Q: What surface does the binder cover on this target, a nucleotidyltransferase domain-containing protein from the TACK group?

Target: MRESDKMKLKKKIGEVLERRGEIIAAYLYGSTVKGYEGKGSDIDVGLLLREDFEADVLYPARIAGEIREGCNLDQEVDVRILNMMPCRFLHQVIKEGEVILSADDEKRVKFETSVIDKYMDLKPFYDQYDEKRKERLLKCA

Starting design, a 76-residue minibinder: QELEEIKEKAQRFLANVEDFKEFFAFDEDFYKNLQKQAPKLEEILKQQPSEEEIKAFLNNFKSFFDEDELELILSQ

Predicted starting complex, target first:
């Protein structure tokens, strides 16, 4: 995706999402941000929600539908609730992703700082896990 | 037909989540969230859920792992 098209996409998604009071911040990540999306690639959106909001099981699908319809997109939209995700995943979203919406900058920065700090503490365990995973994949390959 | 296939995938995921406890116990917040979600999926599966409901729920669990890890877990 070209930078100008990505900027327009982020703005449109932000306009769809800003109406909701439960969203602290939203991120664009995955192949769209990395610039190697093809025709039919998913648009990946991560939502940081207020702690007192309880999403039902269909909430992510509902938001995905609102984004797709409101932005008139042909691509599939994947919405994930960041509050429920492992630290390793969150770190990748923060590192490689781009902010779409920041309804509460203070809470967003506090969240990002907390994720980075926790990731630094957990990195040795991730490295050890990755080494064992490489062994499993090489034996199955 | 595809609903039954997705149901089997969900059941296999639930059966495997406790086997991976040791690998993810170092991320306590993640493990606590996983433990909260598993009973919700079990309850949904008992109520003859739609394909959309199962997919939506599994998508949240998919975010706990990358695709390669999830595929490895479910291939057991």
């Amino acid at each position: 995706m070209r930078e100008s098209d990505k900027m327009k996409l982020k703005k449109k998604i932000g306009e769809v999402l800003e109406r909701r009071g439960e969203i602290i911040a939203a991120y664009l990540y995955g192949s769209t941000v990395k610039g190697y999306e093809g025709k039919g690639s998913d648009i990946d959106v991560g939502l940081l929600l207020r702690e007192d909001f309880e999403a039902d099981v269909l909430y992510p699908a509902r938001i995905a539908g609102e984004i797709r319809e409101g932005c008139n997109l042909d691509q599939e939209v994947d919405v994930r609730i960041l509050n429920m995700m492992p630290c390793r995943f969150l770190h990748q979203v923060i590192k490689e992703g781009e902010v779409i919406l920041s309804a509460d900058d203070e809470k967003r920065v506090k969240f990002e700082t907390s994720v980075i700090d926790k990731y630094m503490d957990l990195k040795p365990f991730y490295d050890q896990y990755d080494e064992k995973r490489k062994e499993r994949l090489l034996k199955c390959a | 037909q595809e609903l039954e296939e997705i149901k089997e995938k969900a059941q296999r995921f639930l059966a495997n989540v406790e086997d991976f406890k040791e690998f993810f116990a170092f991320d306590e917040d993640f493990y606590k969230n996983l433990q909260k979600q598993a009973p919700k999926l079990e309850e949904i599966l008992k109520q003859q859920p739609s394909e959309e409901e199962i997919k939506a729920f599994l998508n949240n669990f998919k975010s706990f792992f990358d695709e390669d890890e999830l595929e490895l877990i479910l291939s057991q």

A: The site spans a target patch including V57 and L58, a stretch from D78 to F89, and a helical face from K118 to C140, mixing greasy, aromatic and charged side chains. Nothing here is measured in a lab: structures and outcomes alike are computer predictions.

Q: The first round is D29P, in the binder's second helix. How well does it bind?

A: Probably less well than the starting design, which remains the current lead. Neither has a reliable placement on the target, so contacts offer no explanation, though proline often disrupts helices.

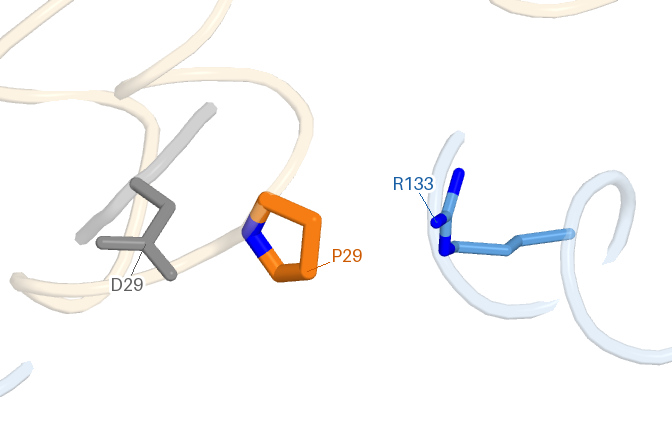
D29P near target R133, with the old binder laid onto the new pose, the old side chain gray, the new one orange and the target blue. Here and below, any dashes link polar atoms that lie close in one sampled model; the text follows the consensus of the predictions, so the two can differ.

Q: How does D29Y+E69S, in helices 2 and 4, alter recognition?

A: Predicted recognition worsens, and both swaps are dropped. Two acids give way to an aromatic ring and a small hydroxyl, but the placement remains too uncertain to say which matters.

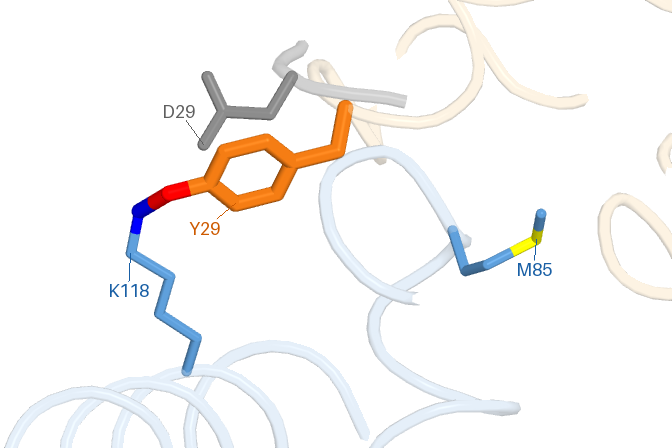
D29Y with target M85 and K118.

Q: Does Q37Y, in helix 2, improve binding?

A: No, it is predicted to make binding worse, so Q37 stays. Tyrosine is bulkier and stiffer than glutamine, but there are no trustworthy contacts to compare.

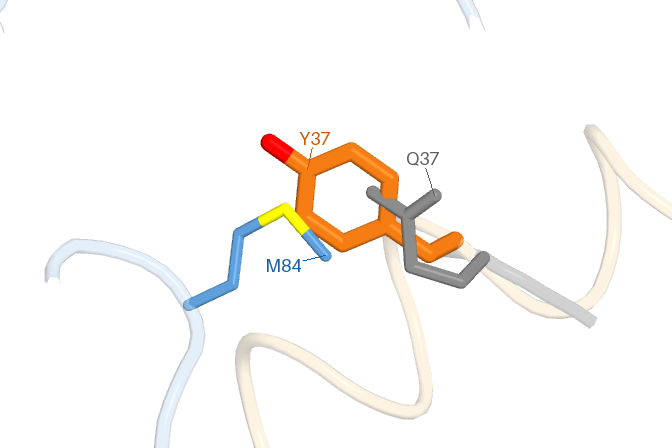
Q37Y with target M84.

Q: After D27E+F30L+I44L, how well does the binder bind?

A: Probably less well, and the set is discarded. It lengthens an acid in the loop before helix 2 and reshapes two greasy residues in that helix. The binder still finds no clear position.

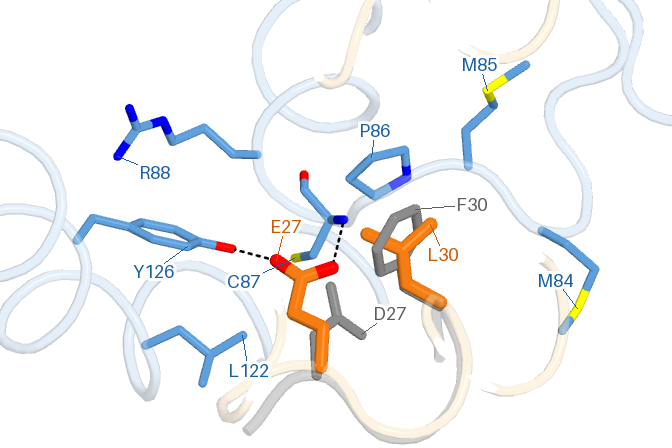
D27E+F30L with target M84 to R88, L122 and Y126.

Q: What does D27E+N60I+E69D do to recognition?

A: It worsens in the prediction, leaving the starting design as the current lead. The loop acid grows, helix 3 gains a hydrophobic residue and a helix 4 acid shortens. With no settled pose, the cause is unclear.

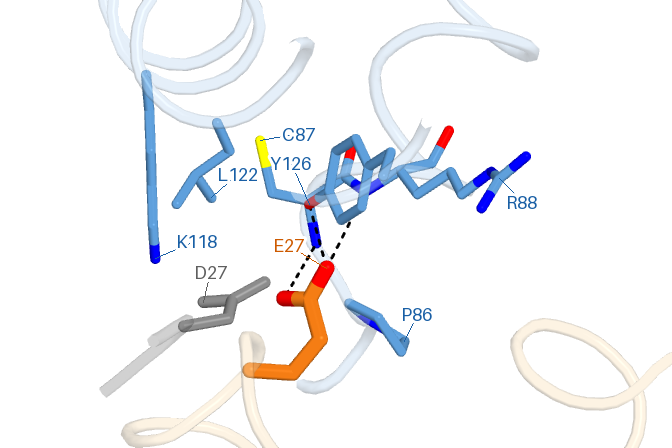
D27E with target P86, C87, R88, K118, L122 and Y126.

Q: Does S63G+E67D+D68G improve binding?

A: Yes, by prediction, and this becomes the current lead, with a definite pose. G63 in helix 3 grazes target R80, M85, P86 and F89. In helix 4, G68 lies lightly against target R133 and L137, while D67 has no consistent partner. Smaller side chains may allow a closer approach, but no swap can be credited separately.

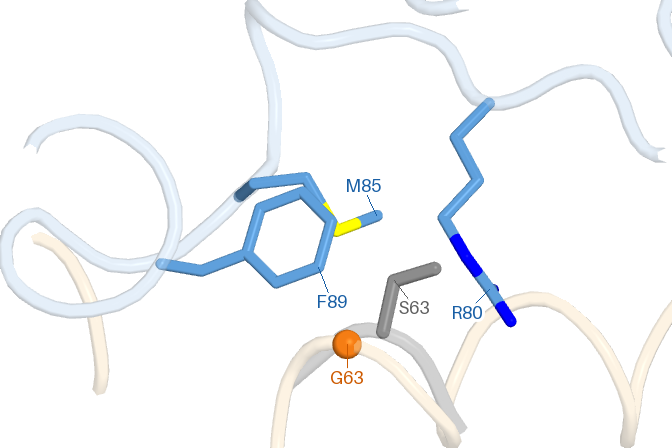
S63G with target R80, M85 and F89.

Q: How well does it bind after N60I+G68A?

A: Probably better, and both carry forward. Binder N60 only brushes the target around M84, whereas I60 rests against that methionine, a natural hydrophobic partner. A68 keeps glycine's faint contacts and may steady helix 4. Binder A56 also replaces I44 against target V57. N60I was in an earlier losing set, so its value may depend on its companions.

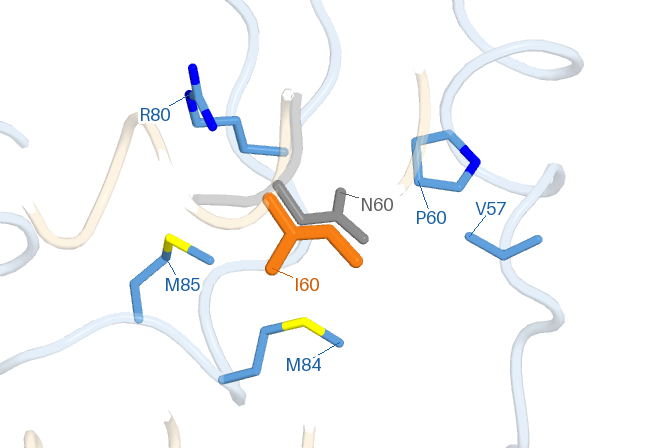
N60I with target V57, P60, R80, M84 and M85.

Q: How does F57G, in helix 3, alter recognition?

A: Predicted recognition improves, giving a new lead. The binder's ring leans on target V57, which glycine hardly reaches. However, binder I44 returns to that valine, K36 meets target M84 and F64 meets target M85, while I60 leaves M84. Removing the ring may let the helices settle more favorably.

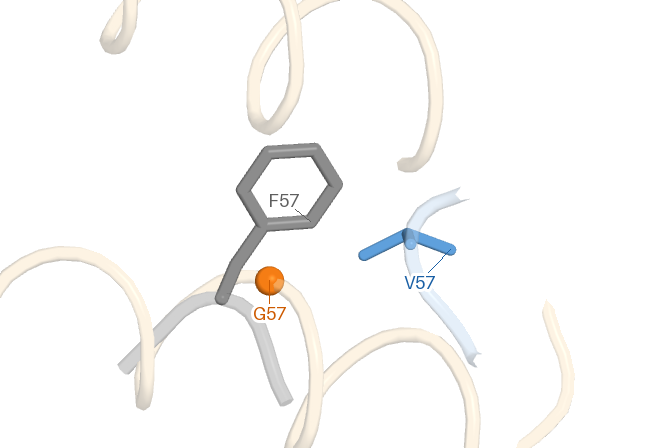
Binder F57G with target V57.

Q: Does F26L+Q37M+F64M improve binding?

A: No, predicted binding is far worse, and the set is rejected. In the current lead, loop residue F26 lies against target F125, Y126 and Y129, Q37 against target M84, and F64 against target M85 and P86. The variant has no dependable pose. Disturbing both patches together may be too much, even with hydrophobic replacements.

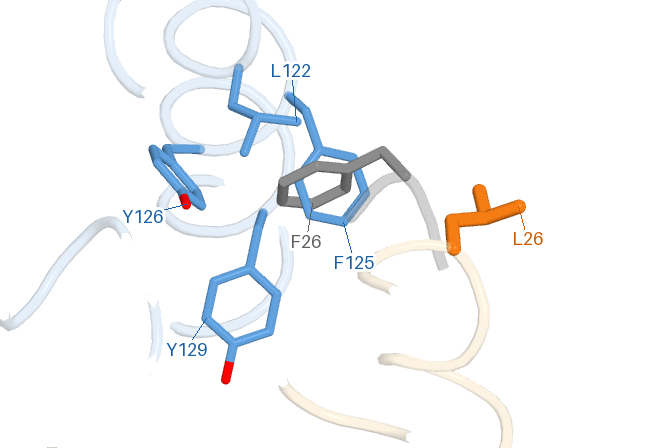
F26L with target L122, F125, Y126 and Y129.

Q: After F24M, in the loop following helix 1, how well does it bind?

A: Probably about as well as before, so F24 stays. Methionine preserves the contact with target Y129 and also reaches Y126. A flexible hydrophobic chain seems an adequate substitute for the ring here.

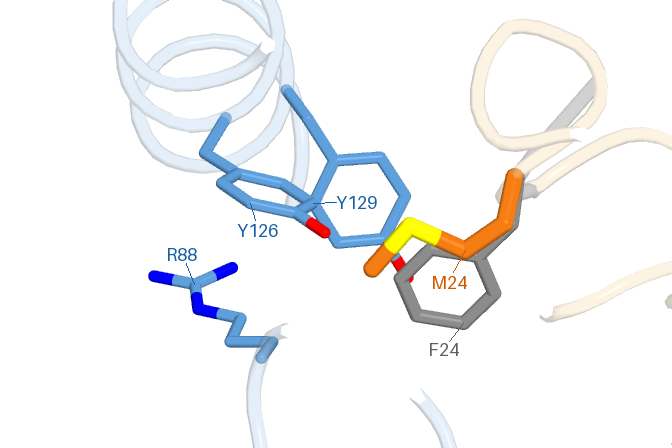
F24M with target R88, Y126 and Y129.

Q: How does E22R+F30M+I44V change recognition?

A: It is predicted to worsen, and none is kept. In helix 1, R22 skims target R136, K139 and C140, where E22 has no regular partner. M30 and V44 retain the contacts with target P86 and V57. Binder D27 gains a salt bridge to target K118 but loses its hydrogen bond to Y126, and binder F24 leaves target Y129. Those losses, or arginine's positive neighbors, could be responsible.

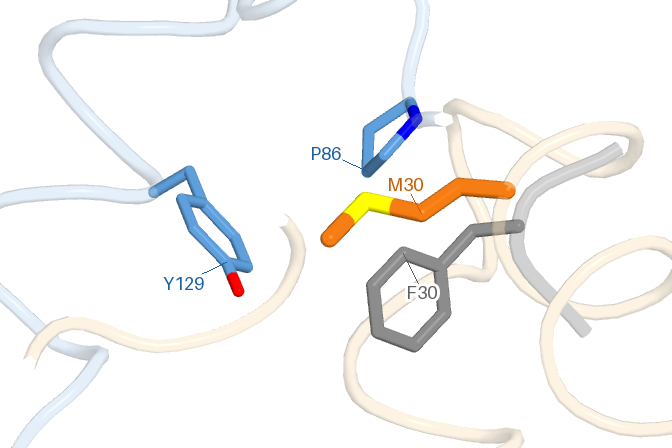
F30M with target P86 and Y129.

Q: Does E22W improve binding?

A: No, it is predicted to be roughly neutral, and E22 stays. Neither side chain consistently reaches the target, so the large ring apparently has nothing to cover. Elsewhere, binder D27 gains a salt bridge to target K118 and binder Q37 leaves target M84.

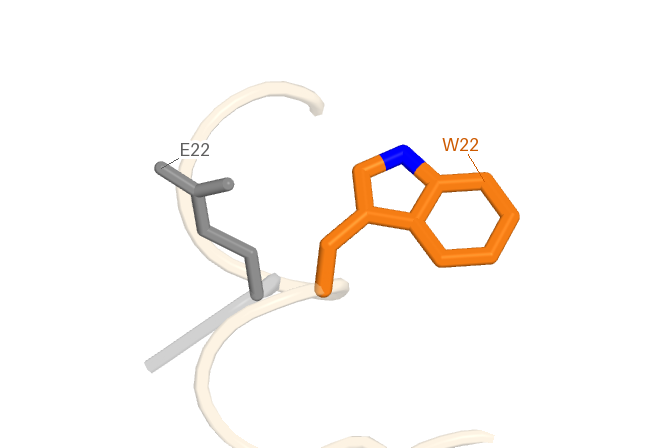
E22W, with no target residue close enough to draw.

Q: How well does it bind with D29N+A68G+E69P?

A: Probably far less well, so the current lead stands. Binder D29 normally forms a salt bridge with target K118, and E69 forms one with target R133 while hydrogen bonding to Y129. A68 only grazes the target. The variant's placement becomes unreliable, plausibly because both charges vanish and glycine and proline loosen helix 4.

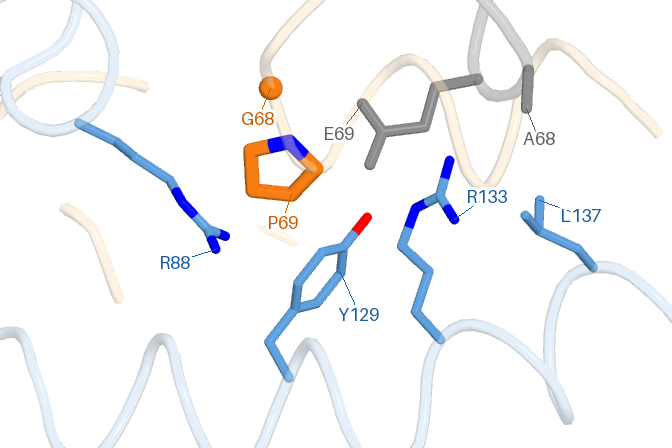
E69P+A68G with target R88, Y129, R133 and L137, the variant laid onto the earlier design's pose.

Q: How does D27E alone alter recognition?

A: Predicted recognition worsens sharply, and D27 stays. The aspartate sits against target L122 and hydrogen bonds to Y126, while the glutamate version has no convincing pose. The charge is unchanged, which suggests that this loop position is sensitive to one extra carbon of length.

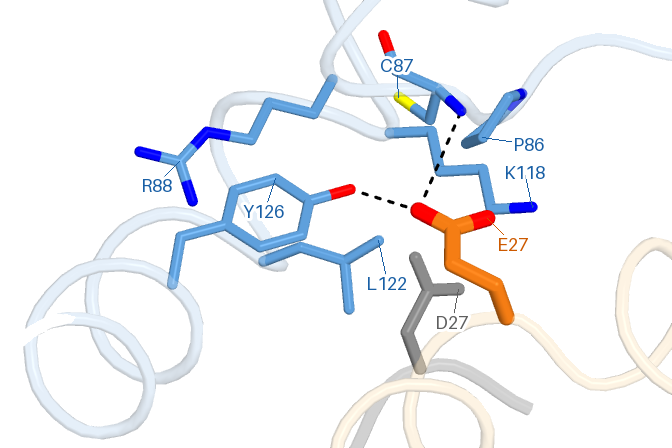
D27E with target P86, C87, R88, K118, L122 and Y126.

Q: Does D27E+F30H improve binding?

A: No, it is predicted to make binding worse, and is dropped. E27 keeps aspartate's contacts and adds a hydrogen bond to the backbone of target C87, while H30 sits on target P86 as phenylalanine does. But binder F24 loses target Y129, and binder Q37 loses target M84. The contacts don't show why the setback is milder than with D27E alone.

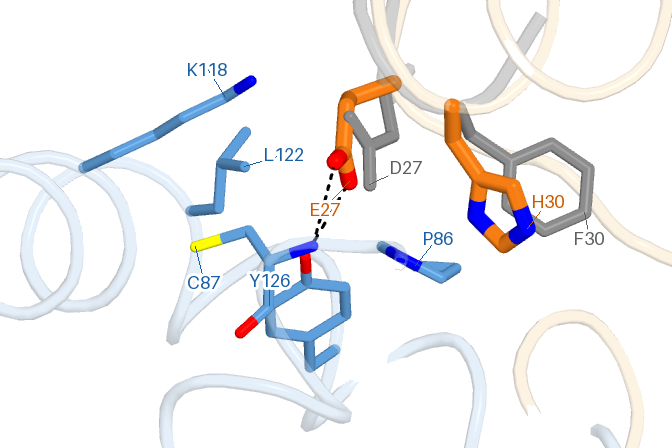
D27E+F30H with target P86, C87, K118, L122 and Y126.

Q: After F23L+F24R+F64L, how well does it bind?

A: Probably far less well, and all three rings stay. L23, ending helix 1, still meets target Y129 and R136, and R24 still meets Y129. L64, though, only brushes target M84 and P86, where F64 sits firmly on M85 and P86. Binder D27, K36 and E53 lose their hold on target L122, M84 and L58, respectively, despite gains by binder I60 and E69. Lost aromatic surface is a possible cause.

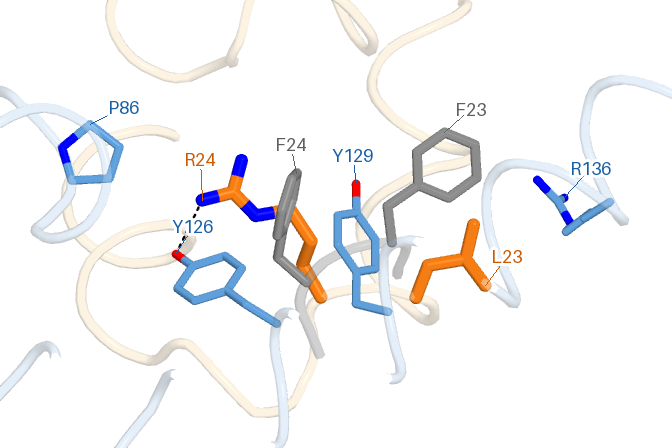
F23L+F24R with target P86, Y126, Y129 and R136.

Q: How does K21M+F26R+E52D alter recognition?

A: Predicted recognition improves greatly, making this the current lead. R26 gives up phenylalanine's contacts with target F125 and Y126, but lies along Y129 and hydrogen bonds to it, using both its long stem and polar tip. Position 21 in helix 1 has no lasting contact either way, and D52 in helix 3 draws back from target L58.

Binder F24 gains target R136, and binder D29 gains target L122 and a hydrogen bond to the C87 backbone. Hydrogen bonds from binder D27 to target Y126 and binder N33 to the target M84 backbone disappear. R26 is a plausible contributor, but is never tested alone.

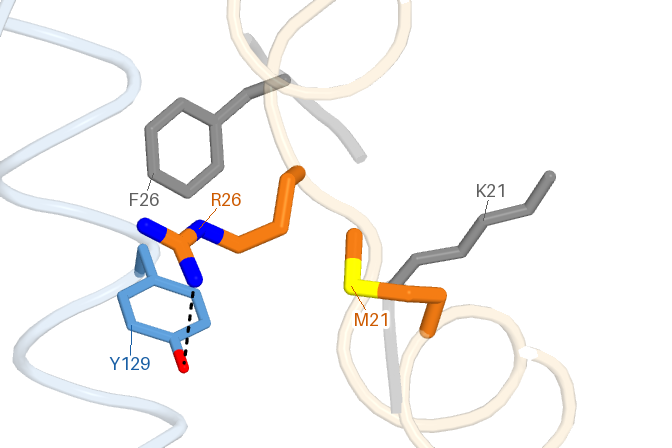
F26R+K21M with target Y129, the old binder laid onto the new pose.

Q: Does D27E+D52E improve binding?

A: No, predicted binding is far worse, and neither is kept. E27 stays on target L122 and adds contact and a hydrogen bond with Y126, while E52 rests on target L58 again. Yet binder R26 loses target Y129 entirely, and binder F24 loses target R136. The local gains may come at the expense of the loop's fit.

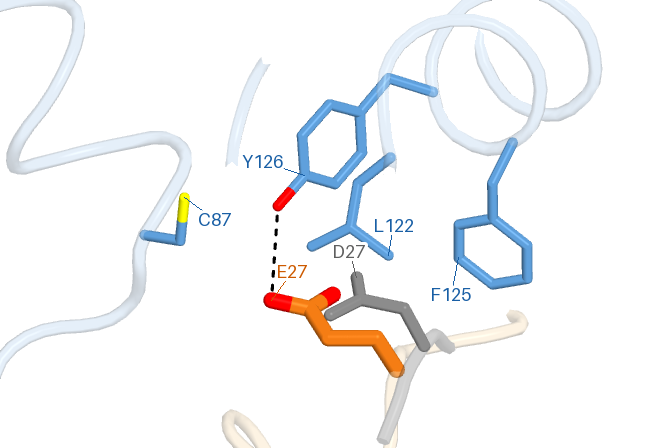
D27E with target C87, L122, F125 and Y126.

Q: With just D27E on the current lead, how well does it bind?

A: Probably far less well, so D27 stays, and D52E isn't needed to explain the previous loss. E27 again keeps target L122 and bonds to Y126. Binder F20 gains target C140, and N33 regains its backbone bond to target M84. However, binder R26 and D29 lose their hydrogen bonds to target Y129 and C87, and F24 leaves target R136. The longer acid seems to pull its neighbors out of position.

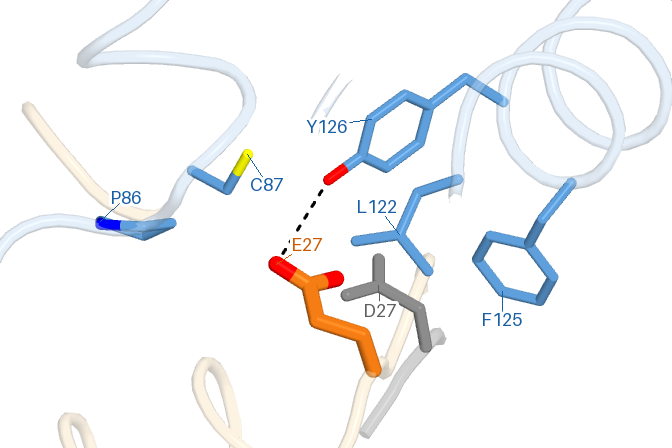
D27E with target P86, C87, L122, F125 and Y126.

Q: Which design is best overall?

A: The one carrying K21M+F26R+E52D+F57G+N60I+S63G+E67D+D68A. It has a confidently modelled interface and is predicted to bind far better than the start.

Final design: QELEEIKEKAQRFLANVEDFMEFFARDEDFYKNLQKQAPKLEEILKQQPSEDEIKAGLNIFKGFFDDAELELILSQ

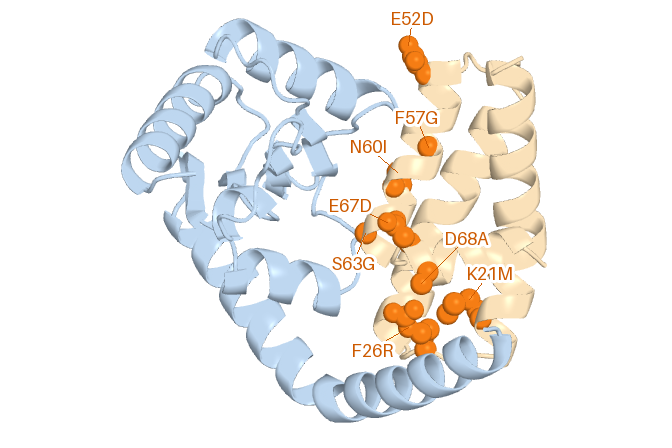
The whole final complex, with the target pale blue, the binder pale orange and side chains that differ from the start as orange spheres.

Q: What does this target want from a binder?

A: Along the target's helical face, the predictions favor hydrophobic bulk at binder 23 and 24, against target R136 and Y129, with methionine tolerated at 24 in an earlier lead. The best design has arginine at 26 for target Y129 and a short aspartate at 27 beside target L122. Its acids meet positive charges: binder D29 pairs with target K118, and binder D66 and E69 with target R133.

Around target M84 to P86, the favored design uses the rings of binder F30 and F64, flanked by N33, K36 and Q37. Binder I44, E53 and A56 cover target V57, with glycine preferred to phenylalanine at binder 57, and binder N59 hydrogen bonds to target D78 and R80.

The predictions argue most clearly against glutamate at 27. Replacing several interface rings at once, proline in the helices and removing the acids at 29 and 69 also fare poorly, though that evidence comes largely from combined swaps. An added contact is worth little if it unsettles the ones around it.